Client: A single tryptophan stands out in this target, on a loop at the binding site. The protein is a bacterial HIT domain-containing protein, with this sequence: MKDCLFCKIVNKEIPSNFLYENENVVAFLDIQPNNPGHTLIVPKEHSRNIFDIKESTLRELIVGVKKMAKAVKGGVEADGINIAMNNEPAAGQLVFHAHIHIIPRFSDDGYKHWPHKLYKEGEASIVAEKIKAQL

My starting design is a 92-residue minibinder: SEELERQILALRLSSLLLPFAPNARIGSNAAALVAEGDPRELSRAIEVIDLAVGGDIEAARRRLESADLSPEARERVREIVDELAEFHRRNQ

Predicted complex (target, then binder):
Amino acid sequence: MKDCLFCKIVNKEIPSNFLYENENVVAFLDIQPNNPGHTLIVPKEHSRNIFDIKESTLRELIVGVKKMAKAVKGGVEADGINIAMNNEPAAGQLVFHAHIHIIPRFSDDGYKHWPHKLYKEGEASIVAEKIKAQL
Amino acid sequence: SEELERQILALRLSSLLLPFAPNARIGSNAAALVAEGDPRELSRAIEVIDLAVGGDIEAARRRLESADLSPEARERVREIVDELAEFHRRNQ
């Protein structure tokens, strides 16, 4: 798309620290990294997020994620890797071209996980049936 | 272009808030900041949010008081800072 930041990065119209490219995906460093080596990998074909990306493109994207996670972990000597895809603003998506974050983690980097909730008695079964009804 | 600059700043904000992504209030207010603000205003909002992400909540609130922001943007930034303050307090 003409006014999409990631489309312009894919087309080399905007400079970036490129790490990897094939026929389907491009990987480059995030400009505001959570930790050194924080990487974005994007499909070359424009889609908004997980809900409209083509299955064939998604397969190529996840294979690229595997390749990049290994390279990033080794390259920055990370202790672990988070893989995250934010879909829609409520989940933190602010750039509407599908992209996956590859985030190096270090034992004392200070980042925390989500708080947990509990189901009330019977609630989990009701939620499960509602989800199954959408399949 | 101005739209492109907005998207660059949106990416900065998205990456900055990624550790806090489960908080839908943060996400919704951040989305509104991106959609409603011009790039200069968005950049000033991000500076305040950056302080709060780092845990310097008092400095973030002081900077918010002096920042040149529209009333709408100021309120959205304040809500984000409040959520970040709560996050840091709960995860001490």

How do the two meet?

Consultant: Mostly through the binder's first helix, which runs from target Leu5 past Leu94 and His101. The loop after it reaches that tryptophan, target Trp114. All structures and outcomes here are computed, with effects judged by comparing predicted interfaces, and nothing is measured. Each variant is compared with the template, the best design so far, and every replacement is in the binder.

Client: What does Pro22 to Phe do, in that loop?

Consultant: Predicted binding is essentially unchanged, so the template stays. Proline already lies against target Trp114, and phenylalanine also reaches Pro115, while binder Asn91 loses target Lys112. The wider contact brings no net gain.

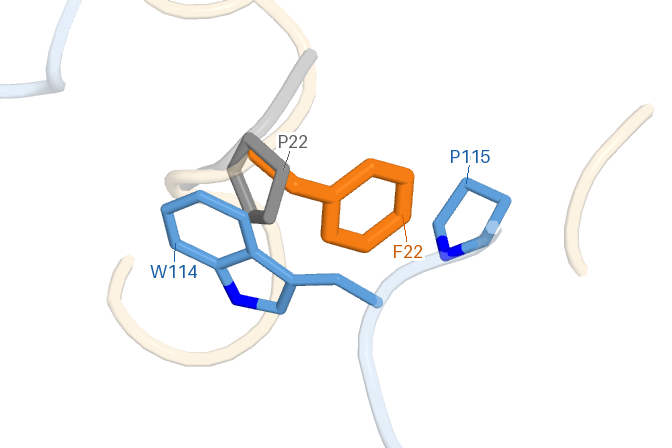
Binder Pro22 to Phe beside target Trp114 and Pro115, with the old side chain gray, the new one orange and target residues blue. Dashes in these pictures mark polar contacts in a single prediction; the text follows the consensus of the predictions, so the two can differ.

Client: And Ser14 to Glu, in the first helix, with Pro22 to Tyr?

Consultant: That is predicted to improve binding greatly, and both replacements enter the template. Serine only rests against target Leu94. Glutamate keeps that contact and hydrogen bonds to the target's Leu94 and Val95 backbone and to its His99 and His101. A carboxylate suits such a cluster of potential donors. Tyrosine covers target Trp114 and Pro115 as phenylalanine does, so I suspect glutamate matters more, though this pair cannot establish that.

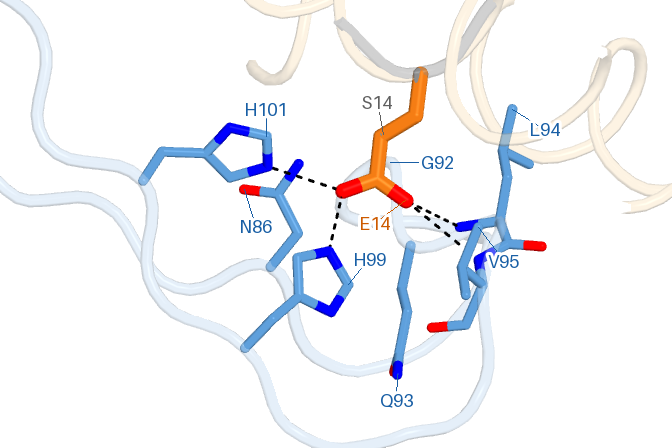
Binder Ser14 to Glu among target Leu94, Val95, His99 and His101.

Client: How about Ser15 to Pro with Ala21 to Gln?

Consultant: The variant comes out far behind in the prediction. Proline gives up serine's hydrogen bond to target Asp30, although its backbone bonds to target Asn34. It may also distort the first helix, since binder Leu11 trades target Leu40 and Val95 for Ile31, and binder Leu4 loses target Ile14. In the loop, glutamine presses on target Trp114, which alanine only grazes. Either replacement could contribute.

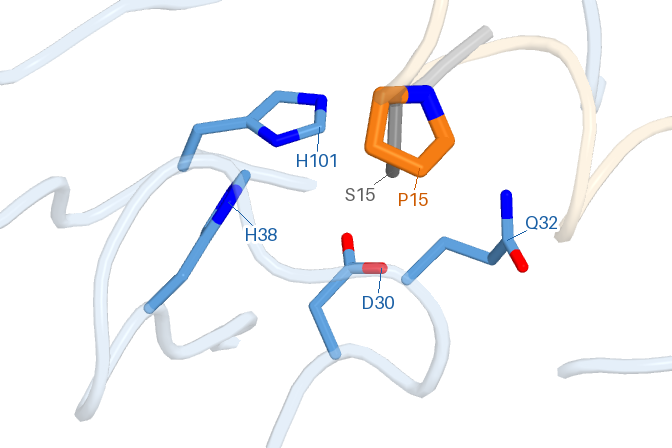
Binder Ser15 to Pro near target Asp30, Gln32, His38 and His101.

Client: What about Gln7 to Met with Tyr22 to Leu?

Consultant: This pair is predicted to bind worse. Gln7, in the first helix, hydrogen bonds to the backbone of target Asp3 and Leu5. Methionine has no amide to do that and hardly meets the target. Leucine keeps target Trp114 but misses Pro115, and binder Ala10 loses target Leu94, so there are several possible causes.

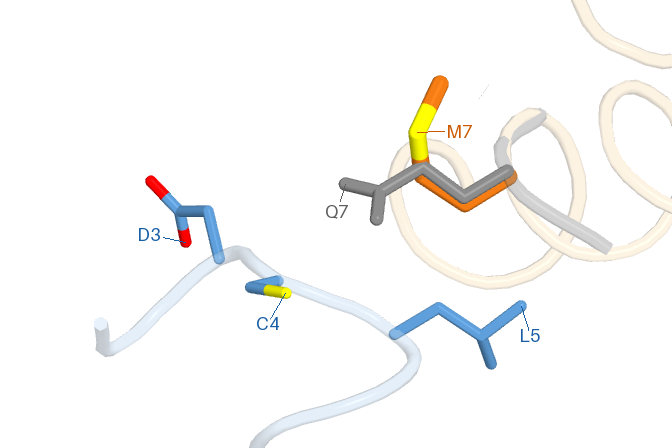
Binder Gln7 to Met beside target Asp3, Cys4 and Leu5.

Client: Suppose Glu14 to Ser comes with Ser15 to Asn?

Consultant: That is predicted to impair binding severely. The binder has no reliable placement, so I cannot describe new contacts. Serine is probably too short for glutamate's bonds to the target histidines and backbone, and asparagine may fit poorly beside target Asp30. Their effects cannot be separated here.

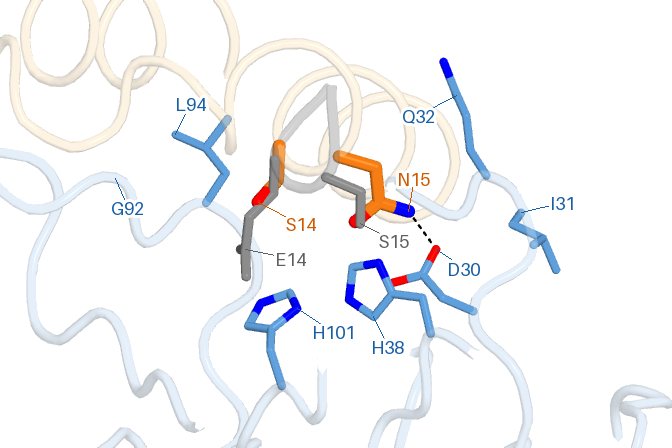
Binder Glu14 to Ser and Ser15 to Asn, with target Asp30, Gln32, Leu94 and His101.

Client: And Gln7 to Met with Ala30 to Ser, in the second helix?

Consultant: It falls behind in the prediction. Serine touches target Leu94 just as alanine does. Methionine again forfeits the bonds to the target's Asp3 and Leu5 backbone, and binder Ala10 again slips off target Leu94. The repetition points toward position 7, without isolating it.

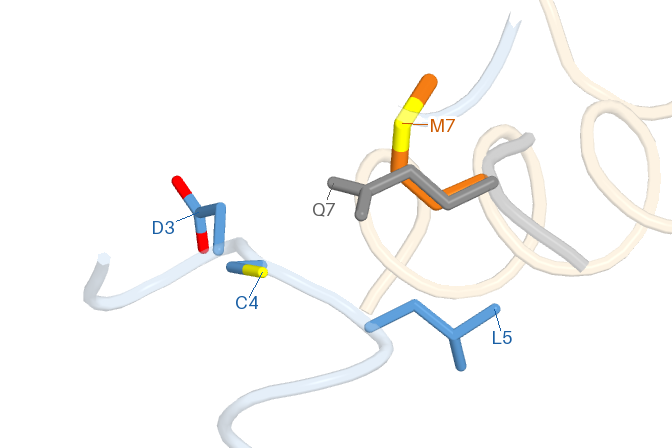
Binder Gln7 to Met with target Asp3, Cys4 and Leu5.

Client: What happens with Leu16 to Met and Ala30 to Lys?

Consultant: The prediction is about level, and neither is kept. Methionine, in the first helix, settles against target Gln32, which leucine merely brushes. Lysine maintains contact with target Leu94, plausibly through its hydrocarbon stem. Binder Arg12 gains a hydrogen bond to target Gln32, while binder Gln7 loses target Cys4 and binder Ala31 loses target Pro89. These shifts may offset one another.

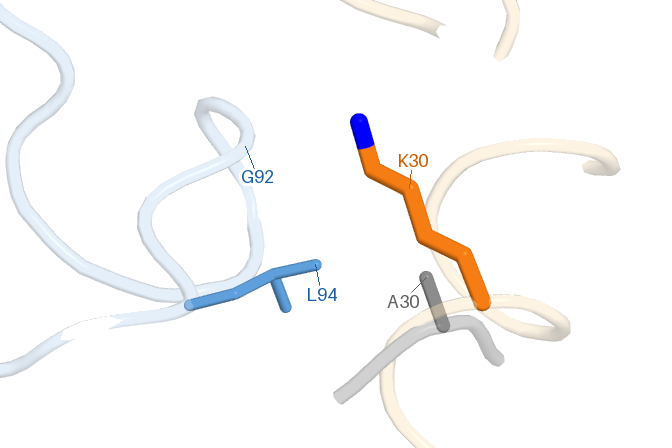
Binder Ala30 to Lys next to target Gly92 and Leu94.

Client: What of Ala10 to Ile with Ala21 to Tyr?

Consultant: Predicted binding is much worse. Isoleucine, in the first helix, meets target Leu94 as alanine does. Tyrosine adds contact with target Ala91 and Gly92, including a hydrogen bond to the latter's backbone, but binder Ile8 loses target Leu5. The contacts do not explain so large a drop; one or both side chains may be too bulky.

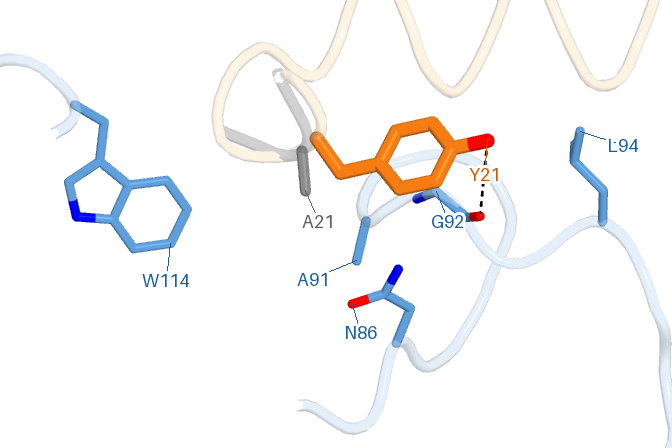
Binder Ala21 to Tyr among target Asn86, Ala91, Gly92 and Trp114.

Client: And Gln7 to Met with Tyr22 to Met?

Consultant: Together they are predicted to impair binding. Position 7 loses its hydrogen bonds to the target backbone, and position 22 holds target Trp114 without Pro115. Binder Phe87 gains contact with target Trp114, apparently too little to compensate.

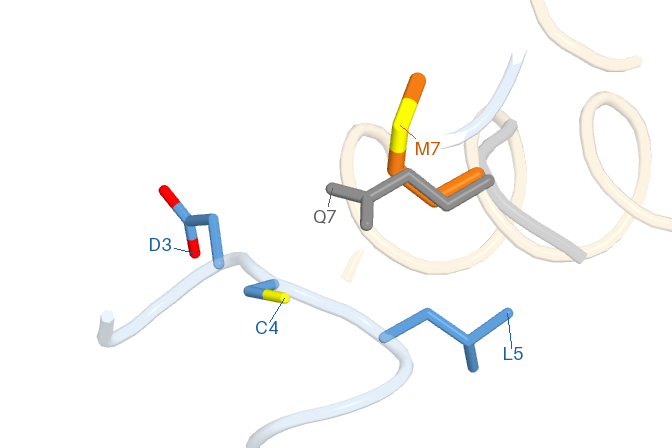
Binder Gln7 to Met alongside target Asp3, Cys4 and Leu5.

Client: How do Leu4 to Ile and Ala31 to His fare?

Consultant: They come out ahead in the prediction, and both join the template. Near the start of the first helix, isoleucine keeps target Lys8 and exchanges Ile14 for Asp3 and Leu5. In the second helix, histidine keeps target Pro89 and adds Phe96, a natural partner for its ring. Binder Gln7 loses target Cys4. Either replacement, or both, could supply the gain.

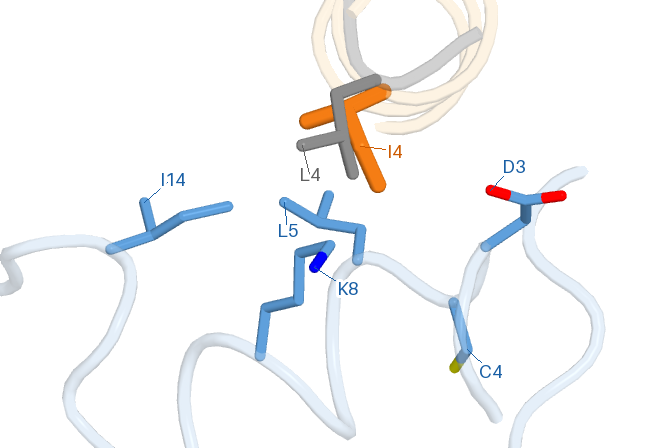
Binder Leu4 to Ile near target Asp3, Leu5, Lys8 and Ile14.

Client: What does Gln7 to Asn do alone?

Consultant: It is predicted to bind worse. Asparagine still touches target Leu5 but makes neither hydrogen bond to the Asp3 and Leu5 backbone. It has the same amide on a chain one carbon shorter. Taken with the methionine variants, that suggests this position needs both polarity and reach.

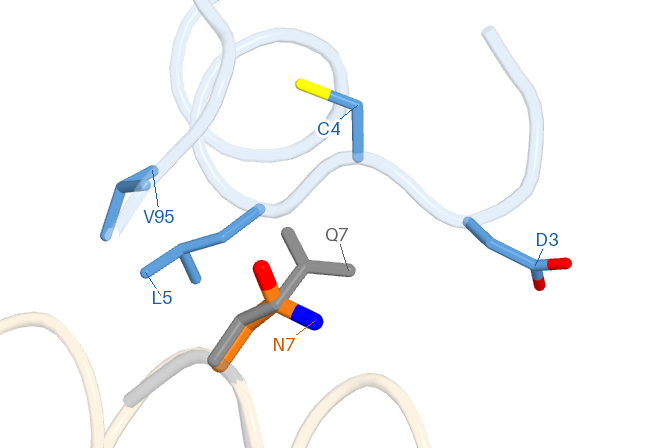
Binder Gln7 to Asn with target Asp3, Cys4, Leu5 and Val95.

Client: And Glu14 to Ser with Ala35 to Glu?

Consultant: This variant trails the template in the prediction. Serine retains contact with target Leu94 but loses the hydrogen bonds to His99, His101 and the Leu94 and Val95 backbone. Binder Gln7 regains target Cys4. Position 35, in the second helix, has no consistent target contact with either side chain, so losing Glu14 is the likelier cause.

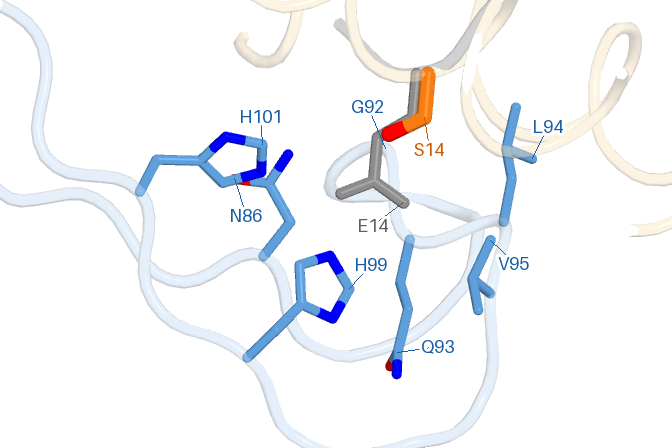
Binder Glu14 to Ser among target Leu94, Val95, His99 and His101.

Client: What about Arg12 to Val, in the first helix?

Consultant: That is predicted to improve binding, and valine goes into the template. Both side chains lie against target Ile31 and Gln32, so the contacts alone do not explain it. A compact hydrophobic group may suit target Ile31 better than a long, flexible, charged one.

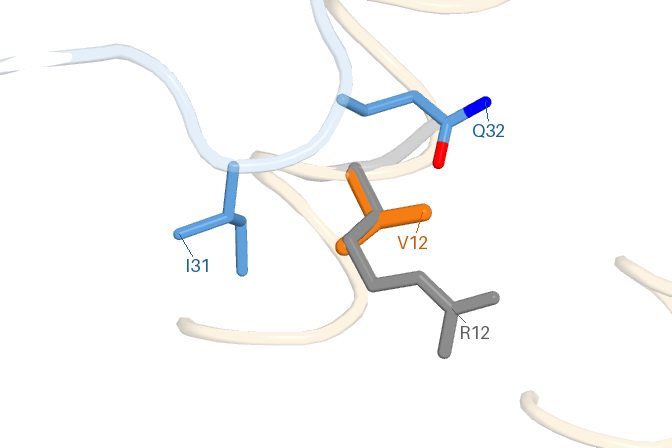
Binder Arg12 to Val beside target Ile31 and Gln32.

Client: And Ala21 to Gln by itself?

Consultant: It comes out behind in the prediction. Alanine sits at the fringe of target Asn86, Ala90, Ala91 and Trp114, whereas glutamine leans on Trp114. Since the tyrosine variant also does poorly, I infer that this spot prefers a small residue, even when a larger one makes more contact.

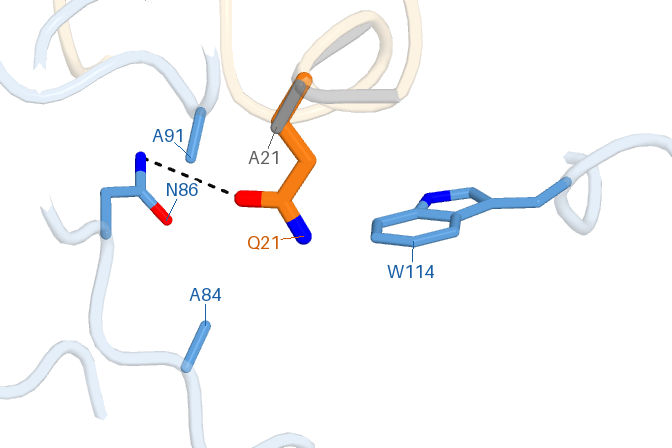
Binder Ala21 to Gln near target Asn86, Ala91 and Trp114.

Client: What follows from Ser15 to Pro with Glu83 to Asp?

Consultant: A large loss in predicted binding. Position 83, in the fifth helix, makes no lasting target contact before or after. Proline keeps target Gln32 and the backbone bond to Asn34, but has no hydroxyl to bond with Asp30. Binder Leu11 again leaves target Leu40 and Val95 for Ile31. Seeing that shift twice makes proline within the helix the main suspect.

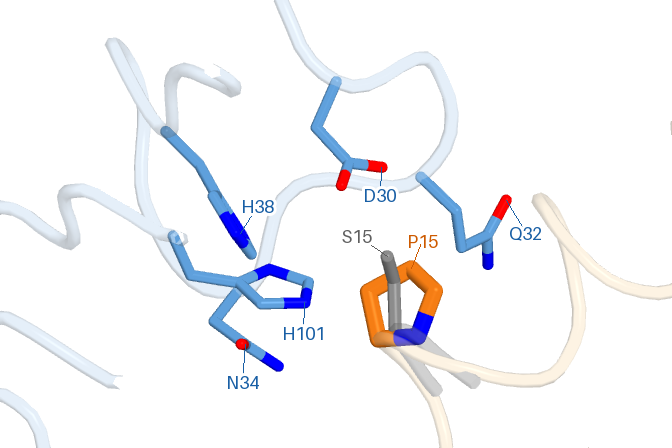
Binder Ser15 to Pro with target Asp30, Gln32, Asn34 and His101.

Client: How about Glu14 to Val with His31 to Ile?

Consultant: The pair is predicted to bind far worse, with no trustworthy arrangement of the complex. Valine cannot supply glutamate's hydrogen bonds, and isoleucine removes the ring that meets target Pro89 and Phe96. Both losses may matter.

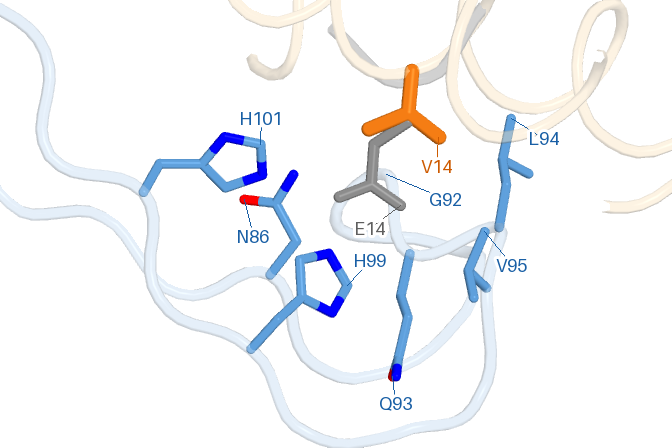
Binder Glu14 to Val among target Leu94, Val95, His99 and His101.

Client: And Leu11 to Met with Ala21 to Gln?

Consultant: That is predicted to impair binding. Leucine, in the first helix, fits against the target's hydrophobic Phe6, Leu40 and Val95. Methionine keeps Phe6 but swaps the others for Leu5 and Ile31. Glutamine again meets target Trp114, and because it is unfavorable alone, methionine's own effect is uncertain.

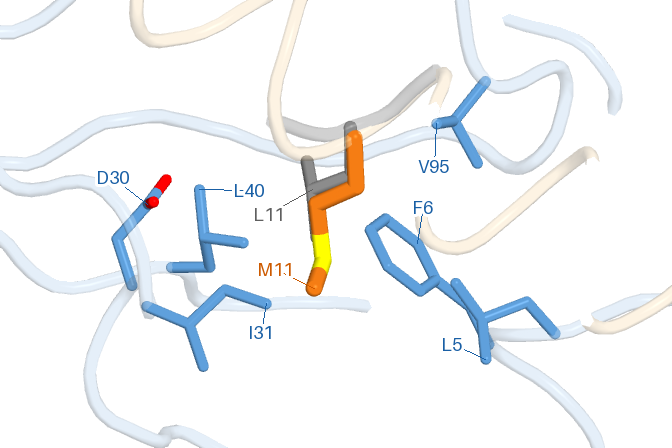
Binder Leu11 to Met among target Leu5, Phe6, Ile31, Leu40 and Val95.

Client: What about Glu14 to Met with Ala30 to Lys?

Consultant: It lands far behind in the prediction, and the binder's position cannot be modelled with confidence. Lysine at 30 appears in an earlier variant that comes out level, so suspicion falls on methionine. It has glutamate's reach but no carboxylate for the target's histidines and backbone.

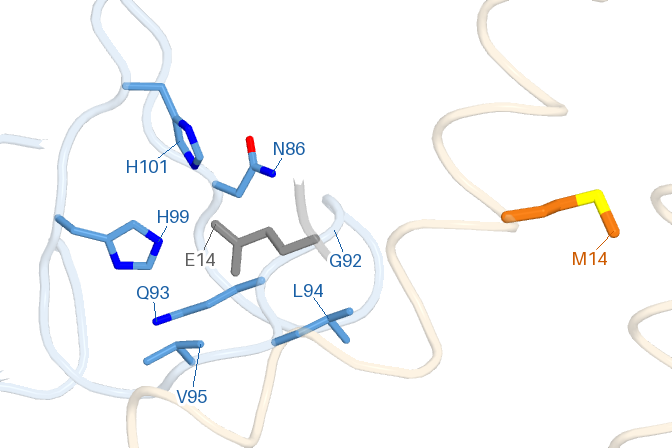
Binder Glu14 to Met, laid onto the template's pose, with target Leu94, Val95, His99 and His101.

Client: Which design is best overall?

Consultant: The one carrying Leu4 to Ile, Arg12 to Val, Ser14 to Glu, Pro22 to Tyr and Ala31 to His. It is predicted to bind far better than the starting design, with a confidently modelled interface. Its sequence is: SEEIERQILALVLESLLLPFAYNARIGSNAHALVAEGDPRELSRAIEVIDLAVGGDIEAARRRLESADLSPEARERVREIVDELAEFHRRNQ

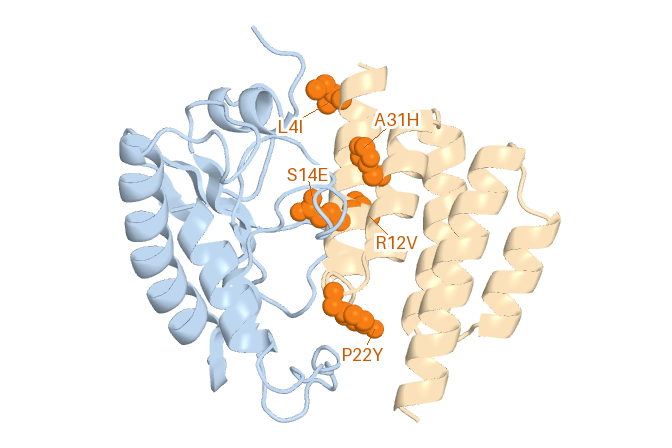
The final complex, with the target pale blue, the binder pale orange and side chains that differ from the start as orange spheres.

Client: So what does this target want from a binder?

Consultant: The predictions favor a first helix with precisely placed polar groups: Glu14 for target His99, His101 and the Leu94 and Val95 backbone, Gln7 for the target's Asp3 and Leu5 backbone, and Ser15 for target Asp30. Between them, they favor hydrophobic side chains, with Leu11 against target Phe6, Leu40 and Val95, and a compact Val12 against target Ile31. Binder Ile4 near target Leu5, Tyr22 on target Trp114 and Pro115, and His31 on target Pro89 and Phe96 belong to favored pairs, though their individual benefits remain unresolved.

The predictions argue against short or nonpolar residues at binder positions 7 and 14, proline at 15, and anything bulky at 21. Extra contact alone is a poor guide here; the favored designs keep their hydrogen bonding groups within reach of their partners.